Design review of a nanobody against a KEOPS complex Pcc1-like subunit

The nanobody covered a strand near the N-terminus, and the face of an adjacent helix, on the KEOPS complex Pcc1-like subunit from Methanomicrobium sp. All structures and outcomes described here were computed, and none was tested in the laboratory.

Target sequence: MKITGEISTQHTHPECVAKALDTDNMPYMKTAVRENTVVFTIESEKIRSVVATTDDYLMNLKIAQDMCEIEKDKKTAEKDRKHN

Starting nanobody: QVQLVESGGGLVQAGGSLRLACIASGRGFIKYDIAWFRQAPGKEREFVAAITPEYGVTYYGESVKGRFTISRDNAKNTVYLQMNRLKPEDTAVYFCAAELAGPGRNLEADDMSFWGQGTQVTVSS

Structure prediction before any mutation:
């Protein structure tokens, strides 16, 4: 029996977050962007594996979110200084 | 520490819909994973779906994915299971169960600490 796990999270910078979490090389995992939402899915025959992977994804998601906030802030600050 | 009561079961025709509710009382609902299991006569309990307290991570068994949707309303201490496109094979007693969220936990029936009494769902052809 296969188990599917799904995580949907809202982000100000969803494309940045999804790119930072690049899971395209793992066939049992998918990351997609829909408007302000990043959607991650995983399938496995073992619920323990699905749970462990979604826990790992959440840890990486938090890091990616923080990085994408910092990156956007740097671009805004650089643009402002450029005008001066 | 948490008490669970299921509601919303009943008789429905194939292709129909039902919405189950798992209502929790007691302390710390927001710290629990909530899962639905079902048991047909003569069968072992089968995992149906689960939802976590943080981020609302959802898990679905293959037989119900795309037809069932689990959701959580922490203000009402309630987890819902929306069951669409019901089939006779979905006929079972549905149980909600709870286990504290945290690293290393598993959502198999043997790992769940608290259980509701169950609600019967019967899908006629």
């Amino acid at each position: 029996m296969k188990i599917t796990g799904e995580i949907s999270t809202q982000h100000t910078h969803p494309e940045c977050v999804a790119k930072a979490l690049d899971t395209d090389n793992m066939p049992y995992m998918k990351t997609a962007v829909r408007e302000n939402t990043v959607v991650f899915t995983i399938e496995s025959e073992k619920i323990r594996s699905v749970v462990a992977t979604t826990d790992d994804y959440l840890m990486n998601l938090k890091i990616a979110q923080d990085m994408c906030e910092i990156e956007k802030d740097k671009k805004t600050a650089e643009k402002d200084r450029k005008h001066n | 520490q948490v008490q669970l009561v299921e509601s919303g079961g009943g008789l429905v025709q194939a292709g129909g819909s039902l919405r189950l509710a798992c209502i929790a009382s007691g302390r710390g609902f927001i710290k629990y994973d909530i899962a639905w299991f079902r048991q047909a006569p003569g069968k072992e309990r089968e995992f149906v779906a689960a939802i976590t307290p943080e981020y609302g991570v959802t898990y679905y068994g293959e037989s119900v994915k795309g037809r069932f949707t689990i959701s959580r309303d922490n203000a009402k201490n309630t987890v819902y299971l929306q069951m669409n496109r019901l089939k006779p094979e979905d006929t079972a007693v549905y149980f909600c169960a709870a286990e504290l969220a945290g690293p290393g936990r598993n959502l198999e029936a043997d790992d769940m600490s608290f259980w509701g009494q169950g609600t019967q769902v019967t899908v006629s052809s």

Numbering is sequential along each chain and follows no antibody scheme. Residues belong to the nanobody unless identified as the target's.

In the starting model, Thr58, Tyr60 and Glu62 made backbone hydrogen bonds with target Glu6, Thr4 and Lys2, respectively. Framework Phe47 and CDR2 residues Val57 and Tyr59 touched both strand and helix, while CDR3 residues 105 to 108 met the helix. Each mutant was built on and compared with the reference, the best design up to that point, which was initially the starting nanobody.

1. The p.Arg105Leu/p.Leu107Phe mutant was predicted to destabilize the complex greatly. In the reference, Arg105 formed a salt bridge with target Asp55, and Leu107 lay against target Ile47 and Val51. The mutant could not be placed reliably, so its contacts were unknown, but leucine cannot form that bridge and phenylalanine may have crowded the hydrophobic patch.

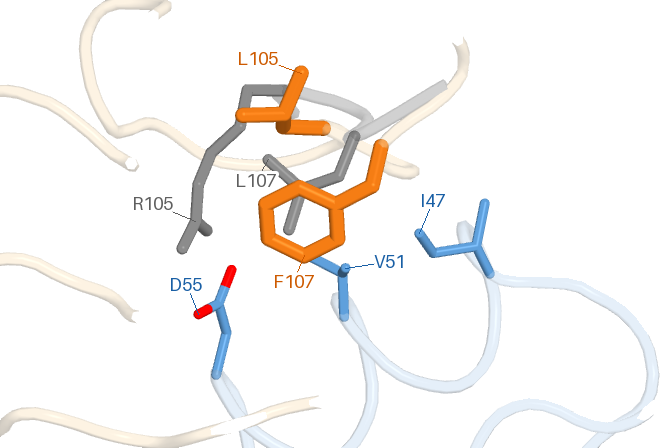
The p.Arg105Leu/p.Leu107Phe mutations laid onto the reference pose, with old side chains gray, new ones orange, and target Ile47, Val51 and Asp55 blue. Only one of the repeated predictions is pictured each time, with dashes for its possible hydrogen bonds; some don't hold up in repeat predictions, and the text doesn't count them.

2. Introducing p.Tyr55Trp/p.Glu108Phe was predicted to destabilize the complex. Tyr55 in CDR2 had rested on target Leu58, and Glu108 on target Ile47. Large aromatic rings can suit such hydrophobic partners, but no dependable pose emerged, perhaps because one or both were too bulky.

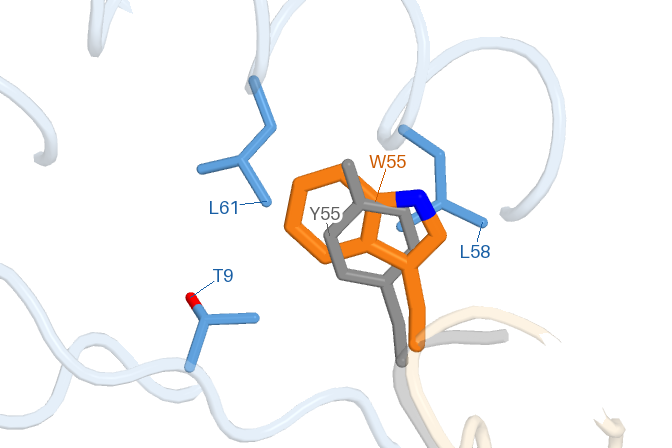
The p.Tyr55Trp mutation beside target Thr9, Leu58 and Leu61.

3. For p.Tyr59Thr/p.Gly104Asp, the prediction was a strongly destabilized complex. Tyr59 had spanned target Gly5, Val50, Val51 and Thr54 and hydrogen-bonded to that threonine, whereas Gly104 in CDR3 only grazed target Arg48. The new arrangement was uncertain, but threonine was probably too short to fill the ring's space.

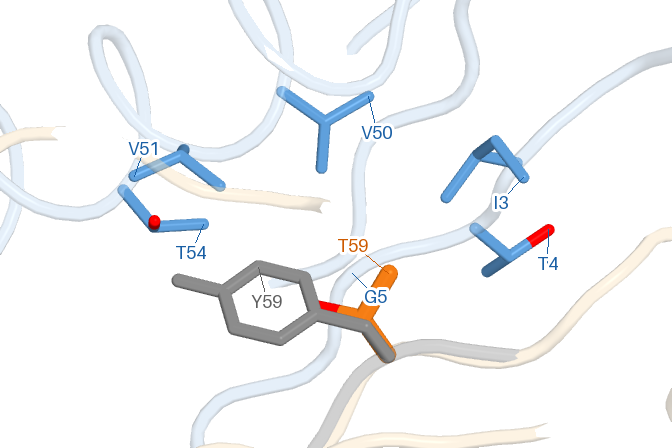
The p.Tyr59Thr mutation overlaid on the reference pose, near target Gly5, Val50, Val51 and Thr54.

4. The p.Asn106Gln/p.Leu107Ile pair was predicted to destabilize the complex severely. Asn106 had leaned on target Arg48, next to the patch covered by Leu107. Both mutations preserved chemical character, yet no trustworthy pose remained, suggesting that side-chain length or branching mattered here.

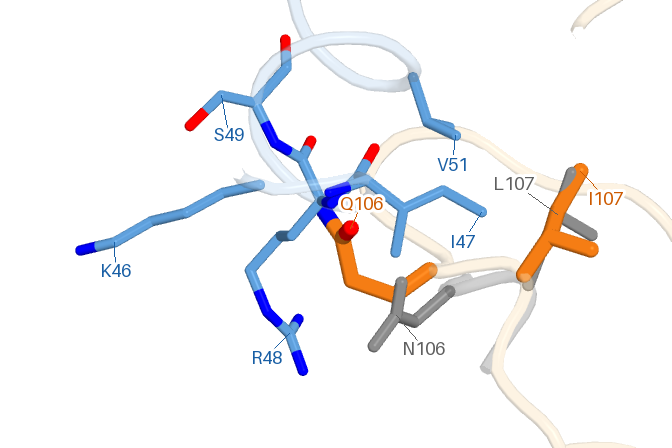
The p.Asn106Gln/p.Leu107Ile mutations on the reference pose, with target Ile47, Arg48 and Val51.

5. A large destabilization was predicted for p.Thr58Ile/p.Leu107Asp. Thr58 had bonded to target Glu6 through its backbone, which isoleucine could also do in principle. With no reliable pose to inspect, the likelier cause was the charge that Asp107 would bring against hydrophobic target Ile47 and Val51.

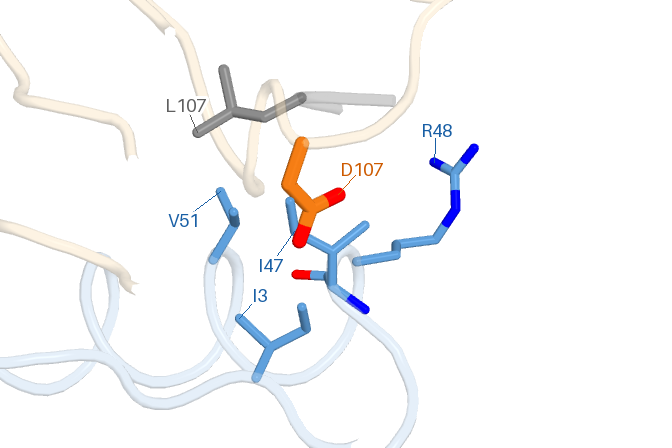
The p.Leu107Asp mutation superimposed on the reference pose, among target Ile3, Ile47, Arg48 and Val51.

6. The p.Tyr55Ile/p.Val57Met mutant was predicted to destabilize the complex. Tyr55 had contacted target Leu58, and Val57 had sat against target Ile7 and Thr54. Both replacements were hydrophobic, so shape may have been the problem, although their contacts could not be established.

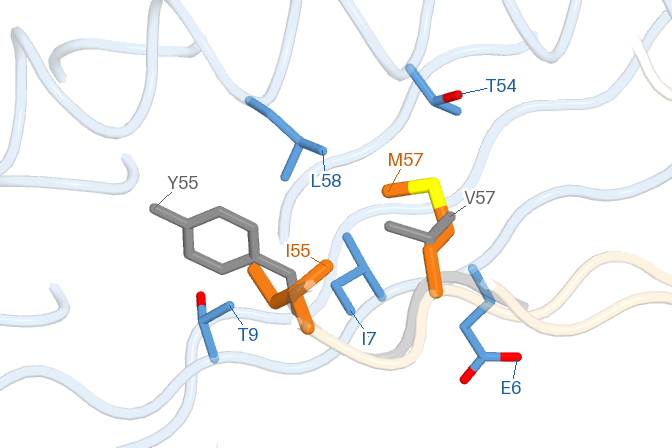
The p.Tyr55Ile/p.Val57Met mutations with target Ile7, Thr54 and Leu58.

7. Combining p.Tyr55Met/p.Asn106Asp was predicted to destabilize the complex greatly. The original residues had touched target Leu58 and Arg48, respectively. Aspartate could in principle pair with that arginine, but the mutant's placement was doubtful, and the contacts did not explain the loss.

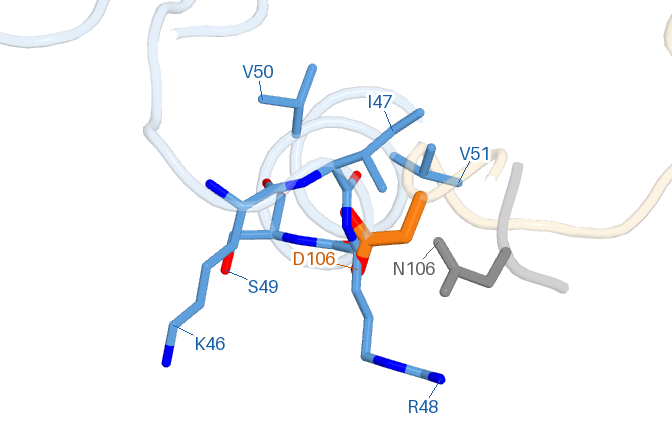
The p.Asn106Asp mutation laid onto the reference pose, alongside target Ile47, Arg48 and Ser49.

8. With p.Tyr59His/p.Arg105Tyr, the complex was predicted to be strongly destabilized. Histidine offered a smaller, more polar ring to target Val50 and Val51, and tyrosine offered no positive charge to target Asp55. Either could have accounted for the lack of a well-defined pose.

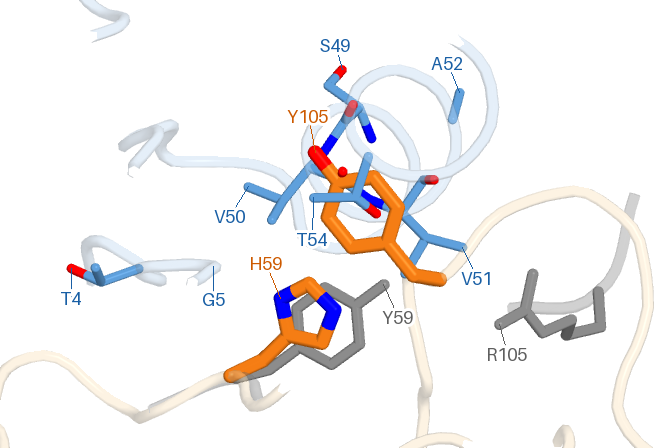
The p.Tyr59His/p.Arg105Tyr mutations on the reference pose, near target Gly5, Val50, Val51 and Thr54.

9. The p.Arg105Phe/p.Glu108Trp mutations were predicted to destabilize the complex severely. They removed the salt-bridge partner of target Asp55 and enlarged the residue beside target Ile47. No reliable pose resulted, and the added aromatic surface apparently did not make up for what was lost.

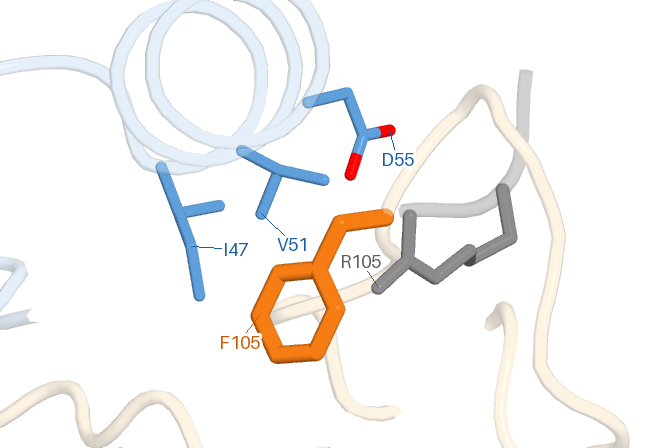
The p.Arg105Phe mutation overlaid on the reference pose, with target Ile47, Val51 and Asp55.

10. Strong destabilization was predicted for p.Arg105Trp/p.Leu107Pro. The charge facing target Asp55 and the leucine covering target Ile47 and Val51 were removed together. Proline may also have distorted the loop, though the model was too uncertain to show this.

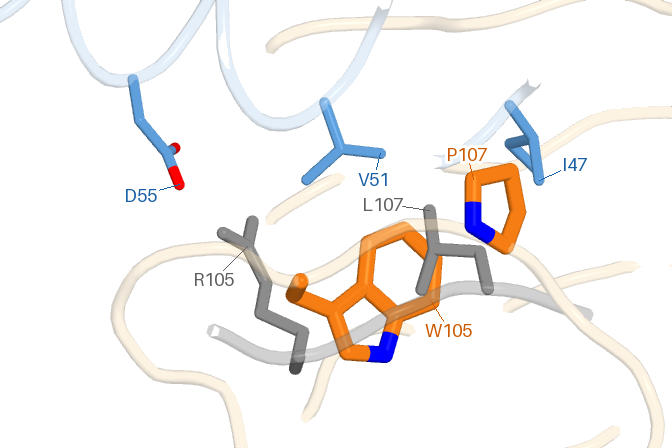
The p.Arg105Trp/p.Leu107Pro mutations set onto the reference pose, beside target Ile47, Val51 and Asp55.

11. The p.Asn106Gly/p.Ala109Pro mutant was predicted to destabilize the complex. Gly106 gave up the contact with target Arg48, while position 109 had no consistent target contact before or after. Tyr55 gained a contact with target Ile7, but Tyr59 lost its hydrogen bond to target Thr54. The losses plausibly outweighed the gain.

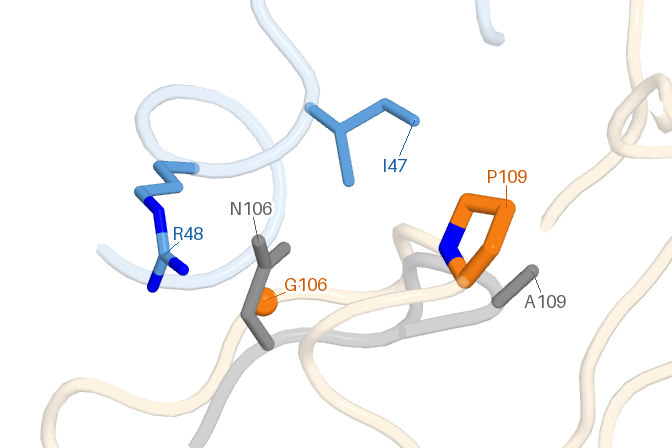
The p.Asn106Gly/p.Ala109Pro mutations with target Ile47 and Arg48.

12. The p.Ala101Ser/p.Glu108Gly mutant was predicted to stabilize the complex and became the reference. Position 101 in CDR3 made no lasting target contact in either form, and Gly108 merely brushed target Ile47, where glutamate had packed. However, Asn106 gained a hydrogen bond to the backbone of target Arg48. Glycine's flexibility may have let the loop settle, but neither mutation was tested alone.

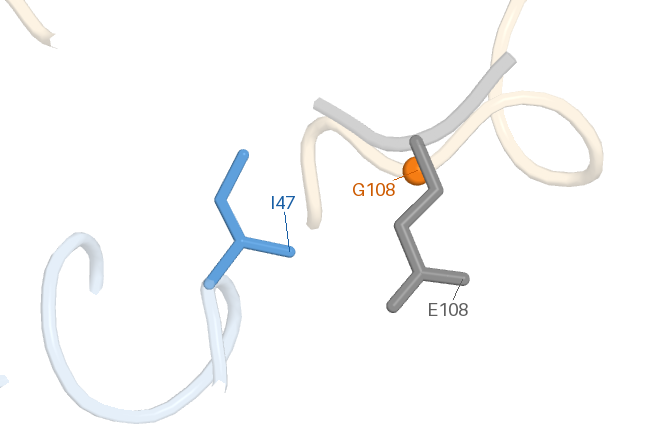
The p.Glu108Gly mutation beside target Ile47.

13. Adding p.Leu107Phe/p.Asp111Ile was predicted to destabilize the complex greatly. Leu107 had covered target Ile47 and Val51, whereas Asp111 had no regular target partner. As in mutant 1, Phe107 coincided with an uncertain pose, suggesting a poor fit, although Ile111 could have disturbed CDR3 indirectly.

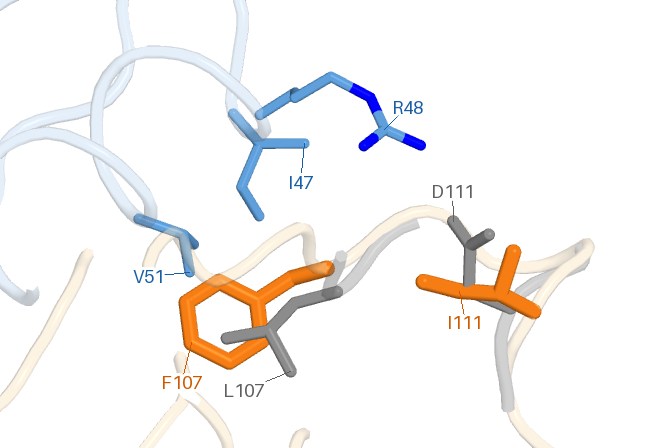
The p.Leu107Phe/p.Asp111Ile mutations on the reference pose, near target Ile47, Arg48 and Val51.

14. For p.Asn106Gly/p.Leu107Pro, severe destabilization was predicted. Asn106 had both touched and hydrogen-bonded to target Arg48, and Leu107 had covered target Ile47 and Val51. Losing these neighbouring side chains probably loosened CDR3 from the helix, but no dependable pose was available to confirm it.

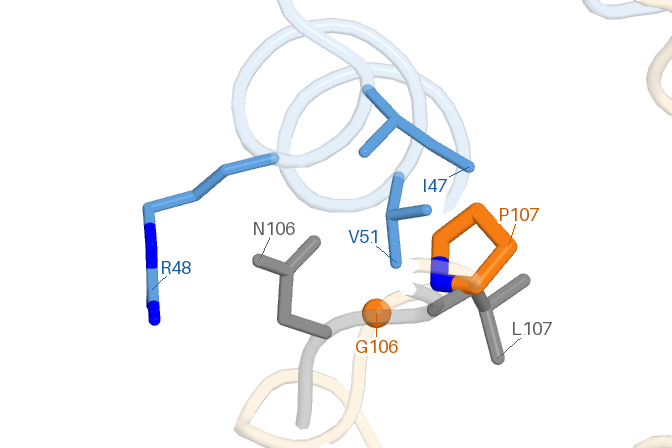
The p.Asn106Gly/p.Leu107Pro mutations superimposed on the reference pose, with target Ile47, Arg48 and Val51.

15. The p.Gly102Ser/p.Asn106Glu pair was predicted to destabilize the complex strongly. Gly102 had skimmed target Asp55, and Asn106 had bonded to the backbone of target Arg48. The new contacts were unresolved. Glutamate's lack of a side-chain hydrogen-bond donor, or serine's more restricted backbone, might have been responsible.

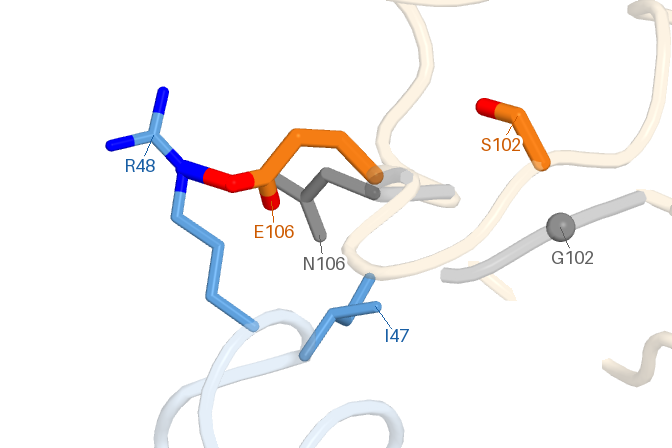
The p.Gly102Ser/p.Asn106Glu mutations with target Ile47 and Arg48.

16. With p.Thr58Ala/p.Tyr59Phe, the complex was predicted to be greatly destabilized. Ala58 kept the backbone bond to target Glu6, and Phe59 kept the ring's packing but lost the hydrogen bond to target Thr54. This pointed to the tyrosine hydroxyl, although alanine's weaker preference for strand conformations may have contributed.

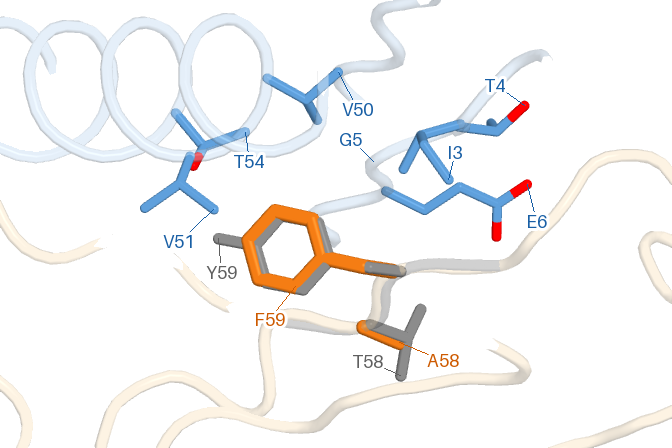
The p.Thr58Ala/p.Tyr59Phe mutations near target Gly5, Glu6, Val50, Val51 and Thr54.

17. The p.Arg105Lys/p.Asn106Trp mutant was predicted to destabilize the complex severely. In the reference, Arg105 touched target Val51 as well as pairing with target Asp55. Keeping the positive charge did not preserve a reliable pose. Lysine may have lacked arginine's geometry, or tryptophan may have crowded target Arg48.

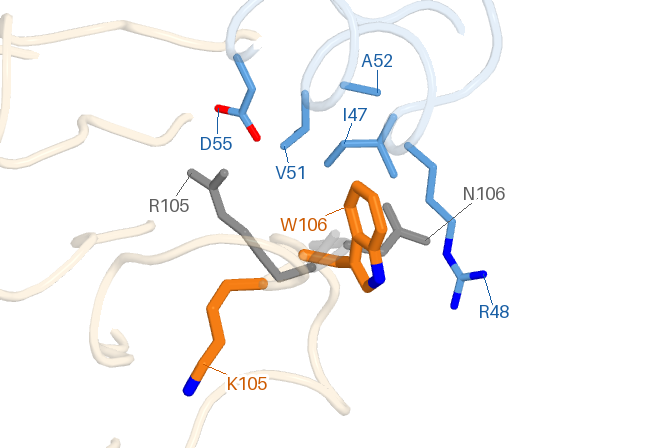
The p.Arg105Lys/p.Asn106Trp mutations beside target Arg48, Val51 and Asp55.

18. Introducing p.Tyr55Met/p.Thr58Tyr was predicted to stabilize the complex, and this mutant became the reference. Tyr55 had rested on target Thr9 and Leu58, whereas Met55 only grazed target Ser8. Tyr58 kept the backbone bond to target Glu6. Nearby, Gly56 gained a backbone hydrogen bond with target Ser8, and Glu54 and Val57 came into contact with target Leu58. In exchange, Val57 left target Thr54, Arg105 left target Val51, and Asn106 lost its hydrogen bond. The longer strand pairing may explain the gain, which could not be assigned to either mutation.

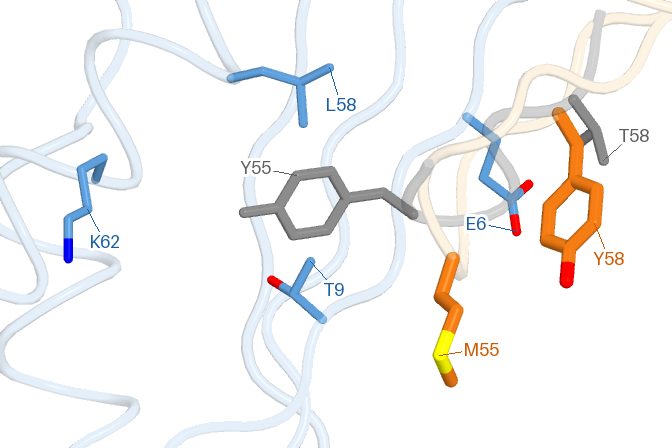
The p.Tyr55Met/p.Thr58Tyr mutations with target Glu6, Thr9, Leu58 and Lys62.

19. The p.Tyr58Lys/p.Asn106Glu mutations were predicted to destabilize the complex greatly. Lys58 retained the backbone bond to target Glu6, and Glu106 formed a salt bridge with target Arg48. Met55, Val57 and Arg105 picked up contacts with target Leu58, Thr54 and Val51, respectively. However, Gly56 lost its bond to target Ser8, Phe47 left target Ile47, and Glu54 left target Leu58. The new charge pair apparently could not offset shorter strand pairing and altered packing.

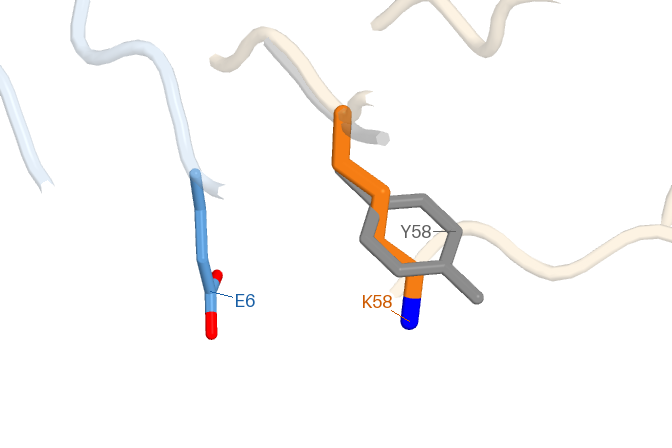
The p.Tyr58Lys mutation beside target Glu6.

The best design overall was mutant 18, which carried p.Tyr55Met/p.Thr58Tyr/p.Ala101Ser/p.Glu108Gly. Together these mutations were predicted to stabilize the complex greatly relative to the start, and the interface was modelled with confidence.

Final nanobody: QVQLVESGGGLVQAGGSLRLACIASGRGFIKYDIAWFRQAPGKEREFVAAITPEMGVYYYGESVKGRFTISRDNAKNTVYLQMNRLKPEDTAVYFCAAELSGPGRNLGADDMSFWGQGTQVTVSS

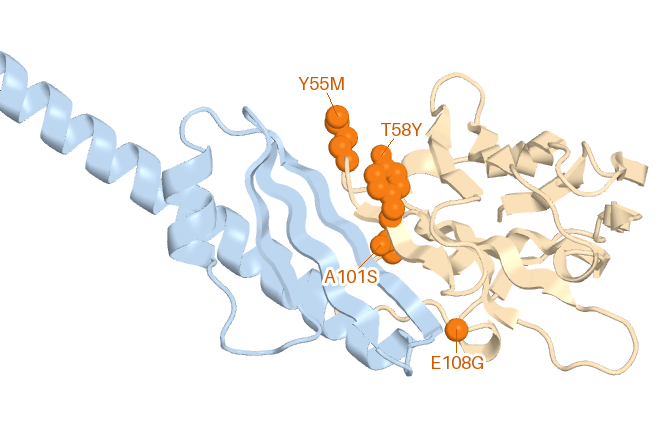
The whole final complex, with the target pale blue, the nanobody pale orange, and side chains that differ from the start as orange spheres.

The predictions favored a binder that paired its backbone along the target strand, with Gly56, Tyr58, Tyr60 and Glu62 meeting target Ser8, Glu6, Thr4 and Lys2. Hydrophobic side chains flanked this pairing: Phe47 against target Ile3 and Ile47, and Val57 against target Ile7 and Leu58. At position 59, tyrosine supplied both a ring between strand and helix and a hydroxyl for target Thr54. Along the helix, the favored residues were arginine at 105 for target Asp55, a compact neutral asparagine at 106 for target Arg48, and leucine at 107 for target Ile47 and Val51.

Every mutant that altered position 59, 105, 106 or 107 was predicted to destabilize the complex, although each carried two mutations, so individual blame remained an inference. The predictions argued against removing the hydroxyl at 59 or the charge at 105, placing acidic or bulky residues at 106, and changing the shape or polarity of 107. They favored changes around this core, with Met55 accompanied by Tyr58, and Ser101 accompanied by glycine rather than a large aromatic residue at 108.